The target was a YlxR domain-containing protein from Actinomycetes, possibly a single domain of it. The site combined a helix in its C-terminal half with loops, strands and a short helical stretch nearer the N terminus.

Target sequence: MRTCVGCRNRGERHRLLRVVAAQLRQGQRTVVPDPAATQPGRGAWIHLSEQCVERAERRRAFLRALRIQGPVSTTPVREYVRALASVSTPTKTEWDTSDGHAMSSQR

The binder was a nanobody (VHH), numbered here sequentially along the chain.

Starting sequence: QLQLVESGGGLVQAGGSMRLSCAASGSIINDYVGWHRQAPGKQRELVAAIIRRSAWYDDSVKGRFTISRDNTKNTVYLQMNSLKVEDTAVYYCARSDVRKLGEEYWGQGTQVTVSS

Here is the predicted structure of the unmutated complex.
């Protein structure tokens, strides 16, 4: 069992994404996915939901859990969660065929 | 089952460049794809990874390596510039399906040898 840094609820490891800190060029830190939980160093765990990622970002929970400072990019984690959402939602083919405009109806 | 085939490795002099390819038999547009390497006697390490439009790199290769993806060819590339002898390793691509945490698919690997 691991605690999600977004919602602070406990969850089983196979339902939580491990994330670690990495450094990009120019010294900015980035929080990156570790979906197999194999990367060395301190990790944090988060649910695969945009809500939990947004909550962790708002609360600066990644910085605290990973024991890092400064500006940090969480974009790779957001993109990972969005990739899951893209494969789990209806394709926009139905909507694009009708008028070519995206509909915001999947919430 | 998705298959991954690496290519593009070989022998190159230090300071040189090389591009590795990882061709997938199916769509990888929403997958987490990483390049790993394993030098003799060392543990395998993640070198670079890409998901959607985001990429990141290990500190040992930042500024020298670039990961990219061509979704029309279901292929991920690793452009390696300013190669060093310590970059010598077998390079593997791996794919993680975002729907199935803990599952990874691996290619067979391609040897990169950097001579001084």
């Amino acid at each position: 069992m691991r605690t999600c840094v977004g919602c602070r609820n406990r969850g089983e490891r196979h339902r939580l994404l491990r994330v670690v800190a990495a450094q990009l060029r120019q010294g900015q830190r980035t929080v990156v996915p570790d979906p197999a939980a194999t990367q060395p160093g301190r990790g944090a765990w988060i649910h695969l939901s945009e809500q939990c990622v947004e909550r962790a970002e708002r609360r600066r929970a990644f910085l605290r859990a990973l024991r890092i400072q400064g500006p940090v990019s969480t974009t790779p984690v957001r993109e990972y969660v969005r990739a899951l959402a893209s494969v789990s939602t209806p394709t926009k083919t139905e909507w694009d065929t009708s008028d070519g405009h995206a509909m915001s109806s999947q919430r | 089952q998705l298959q991954l085939v690496e290519s593009g490795g070989g022998l190159v002099q230090a300071g040189g460049s090389m591009r590795l390819s990882c061709a997938a038999s199916g769509s990888i547009i929403n997958d987490y794809v990483g390049w790993h390497r394993q030098a003799p006697g060392k543990q395998r390490e993640l070198v670079a990874a890409i998901i959607r439009r985001s990429a990141w790199y290990d500190d040992s290769v930042k500024g020298r390596f670039t990961i990219s993806r061509d979704n029309t060819k279901n292929t991920v590339y690793l452009q390696m510039n300013s190669l060093k002898v310590e970059d010598t390793a077998v390079y593997y691509c791996a794919r993680s399906d975002v729907r199935k945490l803990g599952e990874e698919y691996w290619g067979q690997g391609t040897q990169v040898t950097v001579s001084s």

All structures and binding effects described here were predicted by computation, and none was measured.

In the starting design, which was the first running best, CDR2 lay against the target helix around E79 and A83. CDR1 reached the same helix and target P33 and P35, while CDR3 spanned the surface from target L84 to H14.

The first design combined Y32G, D97V and V98E, and its predicted affinity fell far below that of the running best. In CDR1, Y32 had hydrogen-bonded to the backbone of target P33 and rested against P33, P35 and Y80. In CDR3, V98 had met target Y80, A83 and L84, while D97 only grazed Y80. The variant could not be placed reliably. Removing a ring and putting a charge against nonpolar surface were both plausible causes.

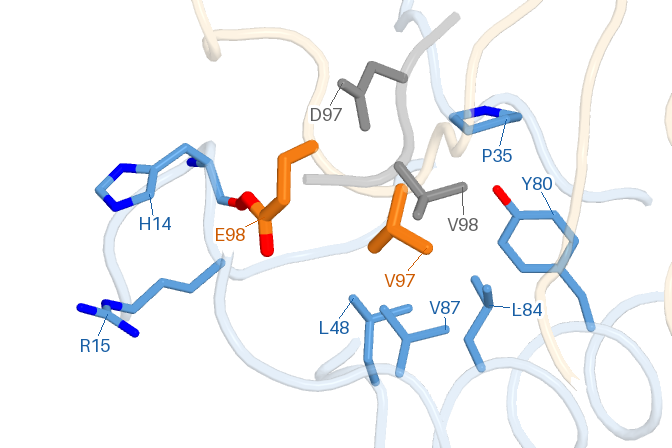
V98E and D97V near target P35, Y80 and L84, with old side chains in gray, new ones in orange and target residues in blue. The close-ups each come from a single predicted structure, whose polar contacts are dashed; the description keeps to bonds found in a majority of the models.

Introduced alone, R52Y was a predicted setback for binding. This CDR2 arginine had lain along target E79, R82 and A83, forming a salt bridge with E79 and a hydrogen bond to S86. Tyrosine gave no dependable pose, perhaps because a neutral ring could not replace the charge pairing.

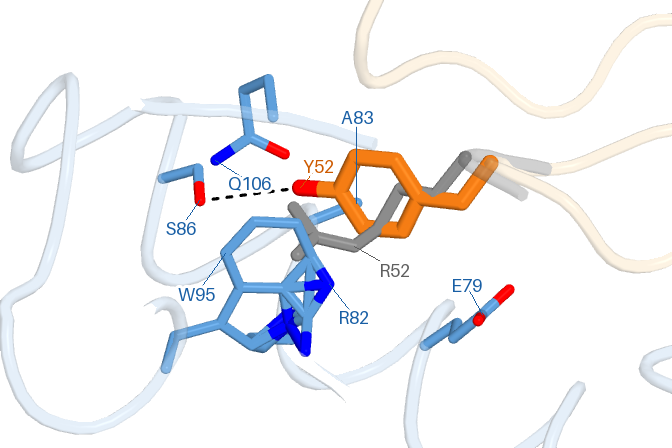
R52Y beside target E79, R82, A83 and S86.

Modelled affinity after N30W, S54V and V98F was reduced. In CDR1, N30 had touched target A83 and V87, but tryptophan found no lasting partner. Valine at 54 in CDR2 kept serine's contact with target E79 and added P76. F98 retained target L84 and reached V87, giving up Y80 and A83. Binder R52 also lost target R82, and binder L101 lost Y80, suggesting that the added bulk disturbed the fit along the helix.

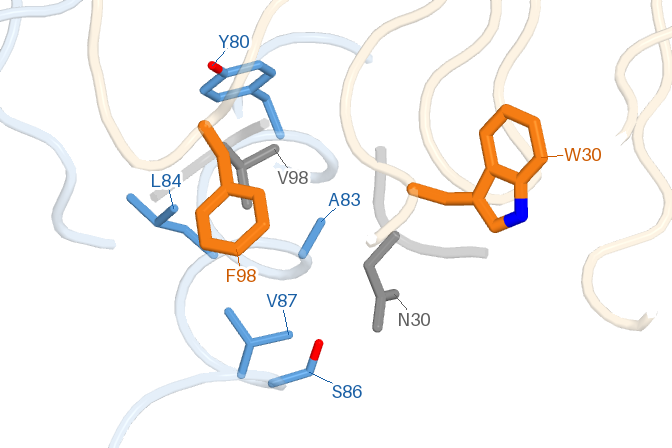
V98F and N30W near target Y80, A83, L84 and V87.

The interface after I51Y was predicted to be far less stable. I51 in CDR2 had nestled against target E79, Y80 and A83. No convincing complex emerged with tyrosine, whose longer, rigid side chain probably needed more room than the helix allowed.

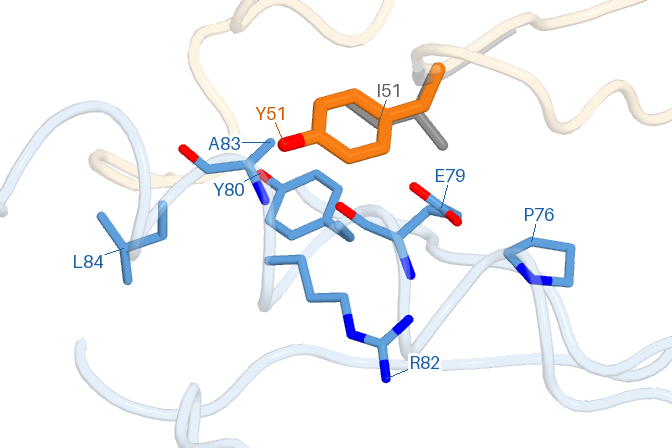
I51Y laid onto the earlier design's pose, near target E79, Y80 and A83.

Together, R52Y, V98L and L101W were a large predicted setback. L101 in CDR3 had occupied a pocket lined by target H14, R15, L16, L17, P35, L48 and Y80. Tryptophan may have overfilled it, although the variant's placement was too uncertain to tell. R52Y had already done harm alone, and the longer side chain at 98 could also have contributed.

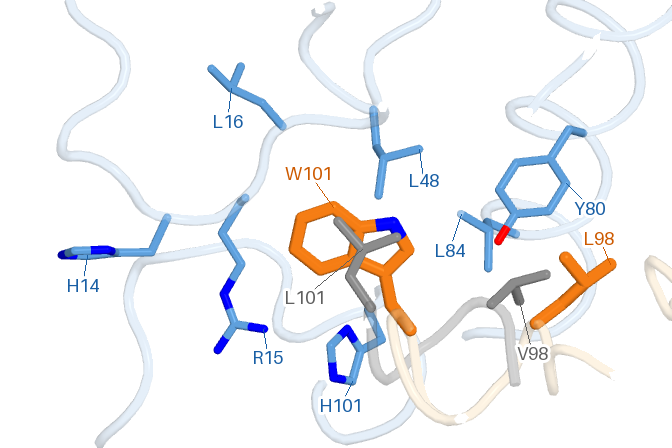
L101W and V98L near target L16, L48, Y80 and L84.

With Y32V, the modelled association deteriorated sharply, leaving no well-defined binding mode. Valine was hydrophobic but probably too short to cover target P33, P35 and Y80 as tyrosine had, and it offered no hydroxyl to the P33 backbone. Nonpolar character alone seemed insufficient here.

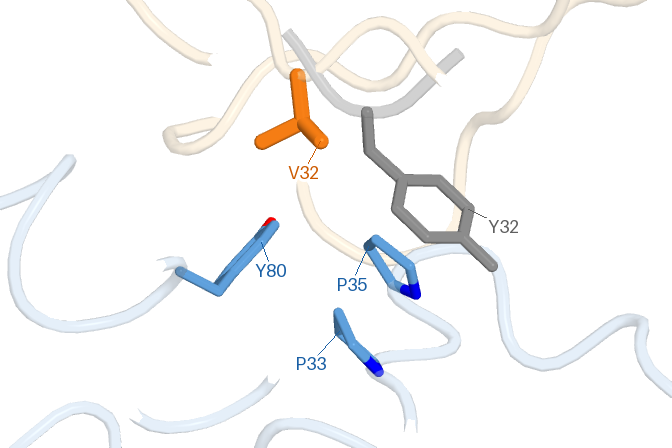
Y32V beside target P33, P35 and Y80.

The next design carried I51M, S54F and W56L, all in CDR2, and its computed affinity was lower than that of the running best. M51 kept target Y80 and A83 but lost E79, while F54 touched E79 just as serine had. W56 had spanned target V32 and P76, whereas leucine reached only P76. Binder R52 also lost target R82, and binder V98 lost A83. Thinner packing could explain the result, though no single substitution could be blamed.

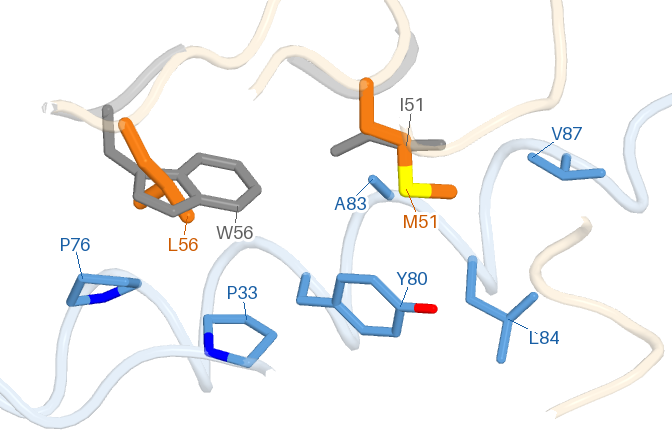
I51M and W56L near target P33, P76, Y80 and A83, with the old binder laid onto the new pose.

Introducing R52E, S54D and L101D was a severe setback for predicted binding, and the complex was left undefined. In the earlier pose, the acids at 52 and 54 would have faced target E79, replacing a salt bridge with likely repulsion. Aspartate at 101 would have had to shed water to sit among target L16, L17 and L48. Either cost could have mattered.

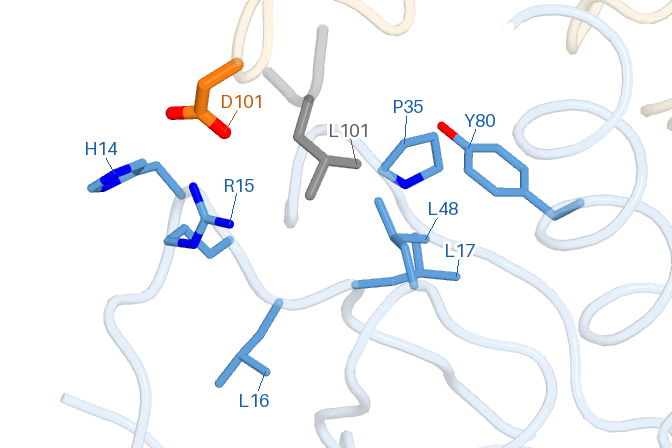
L101D laid onto the earlier design's pose, among target L16, L17, P35, L48 and Y80.

G102V was predicted to be a setback. This CDR3 glycine had made a backbone-to-backbone hydrogen bond with target P35, and the valine variant had no trustworthy pose. A side chain branching so close to the main chain may have hindered that pairing.

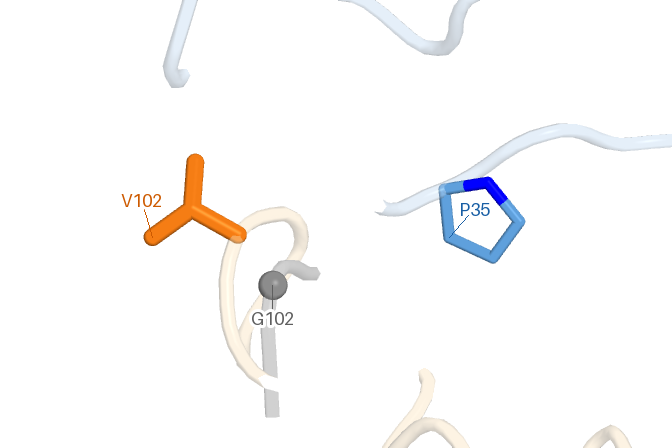
G102V beside target P35.

Expected affinity after S96T, V98T and L101W was greatly reduced. In CDR3, S96 had touched target P35, and threonine added a methyl group there. T98 brought a hydroxyl to the position facing target Y80, A83 and L84. No reliable structure showed what followed. A second large loss involving L101W was consistent with a cramped pocket, but that substitution had not been isolated.

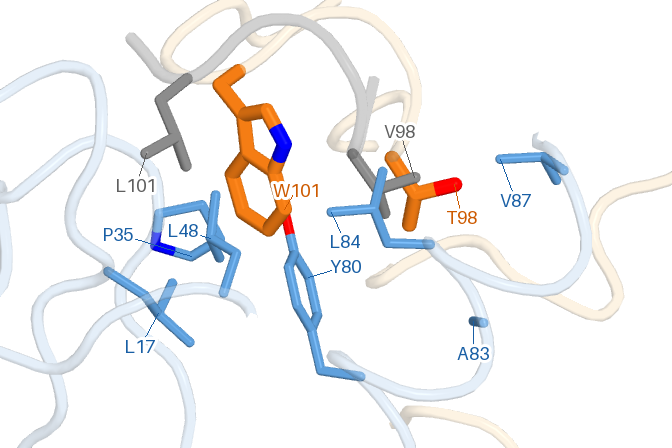
L101W and V98T near target L17, L48, Y80 and L84.

The interface after G102Y was predicted to be more stable. Tyrosine preserved glycine's backbone hydrogen bond with target P35, added one to the backbone of R13, and settled against R13, H14, A36 and A37. Unlike valine, it was unbranched at the beta carbon, which may have let the main chain stay in place while the ring reached unused surface. This design became the running best.

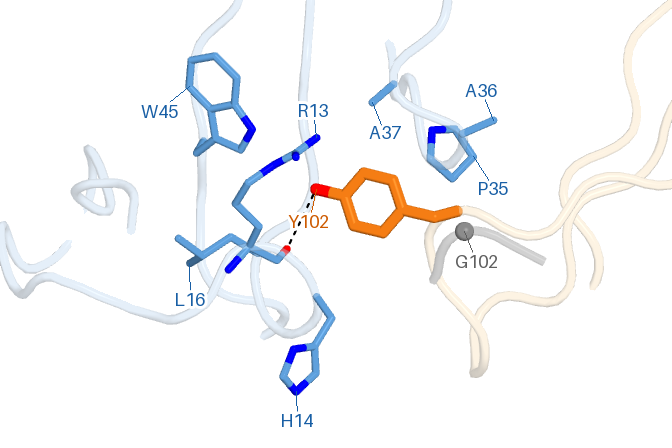
G102Y among target R13, H14, P35, A36 and A37.

With Y32D added to that design, the computed association deteriorated greatly, and no clear pose remained. A short, charged side chain seemed a poor replacement for the ring that had covered target P33, P35 and Y80. As with glycine and valine at this position, the loss of broad aromatic packing was a likely explanation.

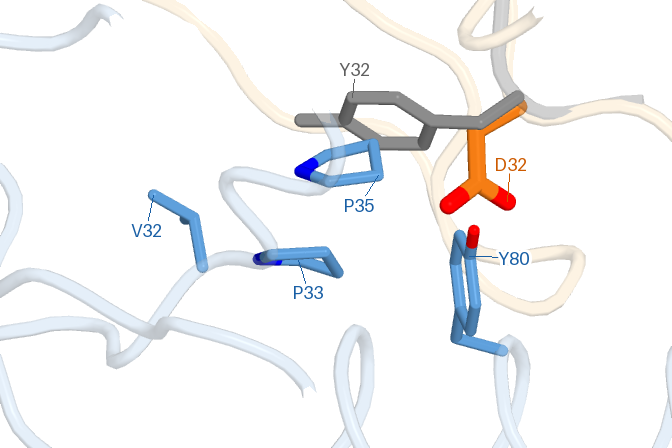
Y32D laid onto the earlier design's pose, near target V32, P33, P35 and Y80.

Another design combined R52G, W56F and L101P, and its predicted affinity was much lower than that of the running best. Glycine removed the side chain that paired with target E79. Phenylalanine shrank the ring at 56, which by then lay against target A22, T30 and V32. Proline shortened the pocket-filling residue at 101 and constrained the CDR3 backbone. The binder's position was unresolved, and these effects could not be separated.

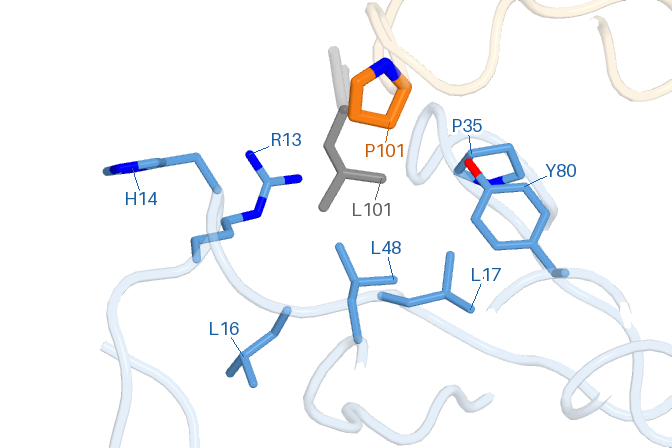
L101P near target L16, L17, P35, L48 and Y80.

Introduced together, R52G, L101P and Y102G were a major setback for modelled binding. The design lacked the arginine facing target E79, the leucine in the pocket, and the tyrosine ring against target R13 and H14. It yielded no credible pose. Glycine at 102 had supported a complex in the starting design, so the other two substitutions probably accounted for much of the damage.

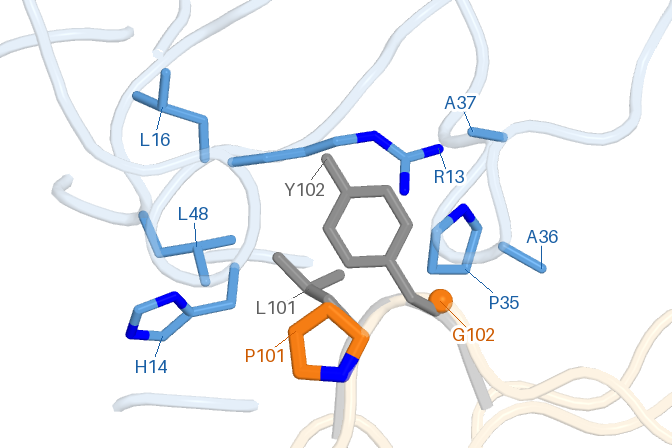
L101P and Y102G near target R13, H14, L16, P35 and L48.

Predicted affinity after Y102H was reduced. Histidine kept the backbone pairing with target P35 and the contacts with R13 and H14, and it reached W45. However, it lost target A36, A37 and the hydrogen bond to R13, while binder R52 lost its close packing against E79. The smaller ring apparently fitted but could not match tyrosine's reach.

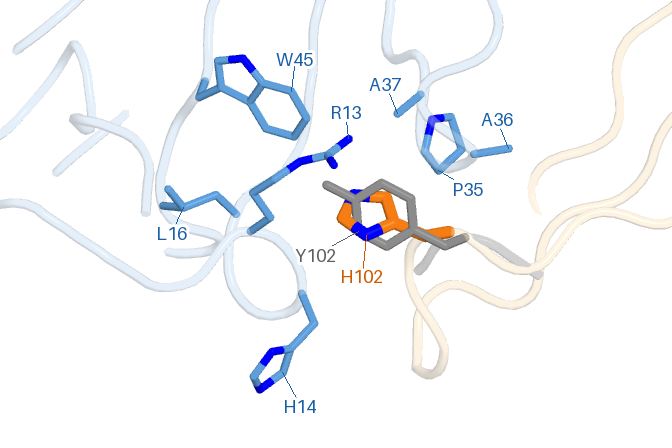
Y102H among target R13, H14, P35, A36, A37 and W45.

The interface after I28F, I29T and K100R was computed to be more stable. Positions 28 and 29 in CDR1 and 100 in CDR3 made no persistent contact with the target before or after. Binder S54 gained a contact with target P76, but the contacts did not clearly explain the improvement. An indirect effect on loop shape was possible. All three substitutions were carried forward.

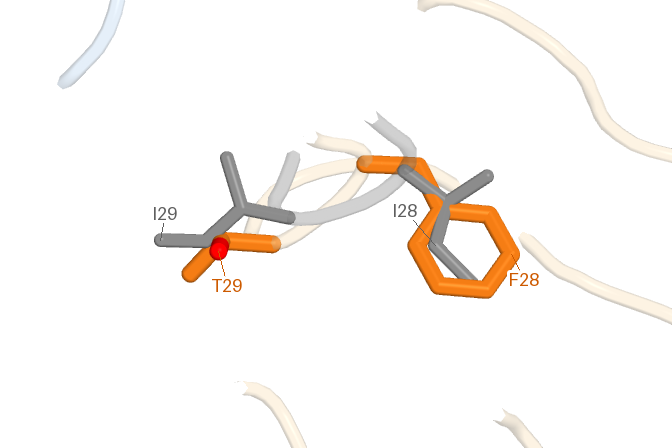
I29T and I28F, with no target residue close enough to be drawn.

That design was the best overall, carrying I28F, I29T, K100R and G102Y. It was predicted to bind far better than the start, with a confidently modelled interface.

Final sequence: QLQLVESGGGLVQAGGSMRLSCAASGSFTNDYVGWHRQAPGKQRELVAAIIRRSAWYDDSVKGRFTISRDNTKNTVYLQMNSLKVEDTAVYYCARSDVRRLYEEYWGQGTQVTVSS

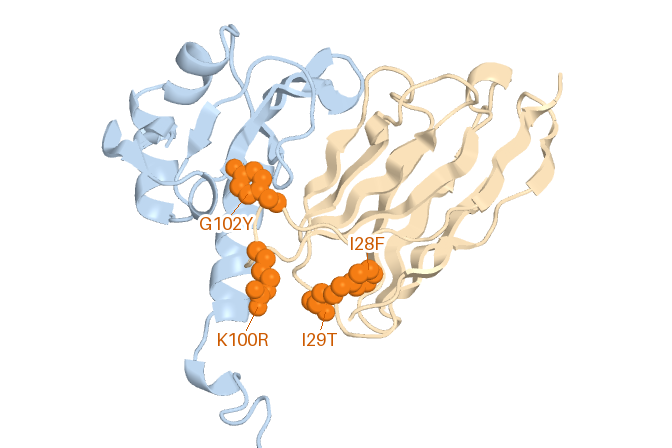
The whole final complex, with the target in pale blue, the binder in pale orange and side chains that differ from the start as orange spheres.

The predictions favored a binder with a closely fitted nonpolar core around target P35 and Y80. That meant tyrosine at 32, compact hydrophobic residues at 51 and 98 against the helix, and leucine at 101 in the pocket by target L16, L17 and L48. At the edges, they favored arginine at 52 opposite target E79, which binder R53 also paired with in the final complex, and tryptophan at 56 over target V32 and P76. Tyrosine at 102, reaching target R13 while keeping the backbone bond to P35, was the only gain traced to a single substitution.

The predictions argued against small or acidic residues at 32, tyrosine at 51, loss of the positive charge at 52, and valine or histidine at 102. They also disfavored smaller side chains at 56, bulkier or polar ones at 98, and tryptophan, aspartate or proline at 101, although that evidence came only from combined substitutions.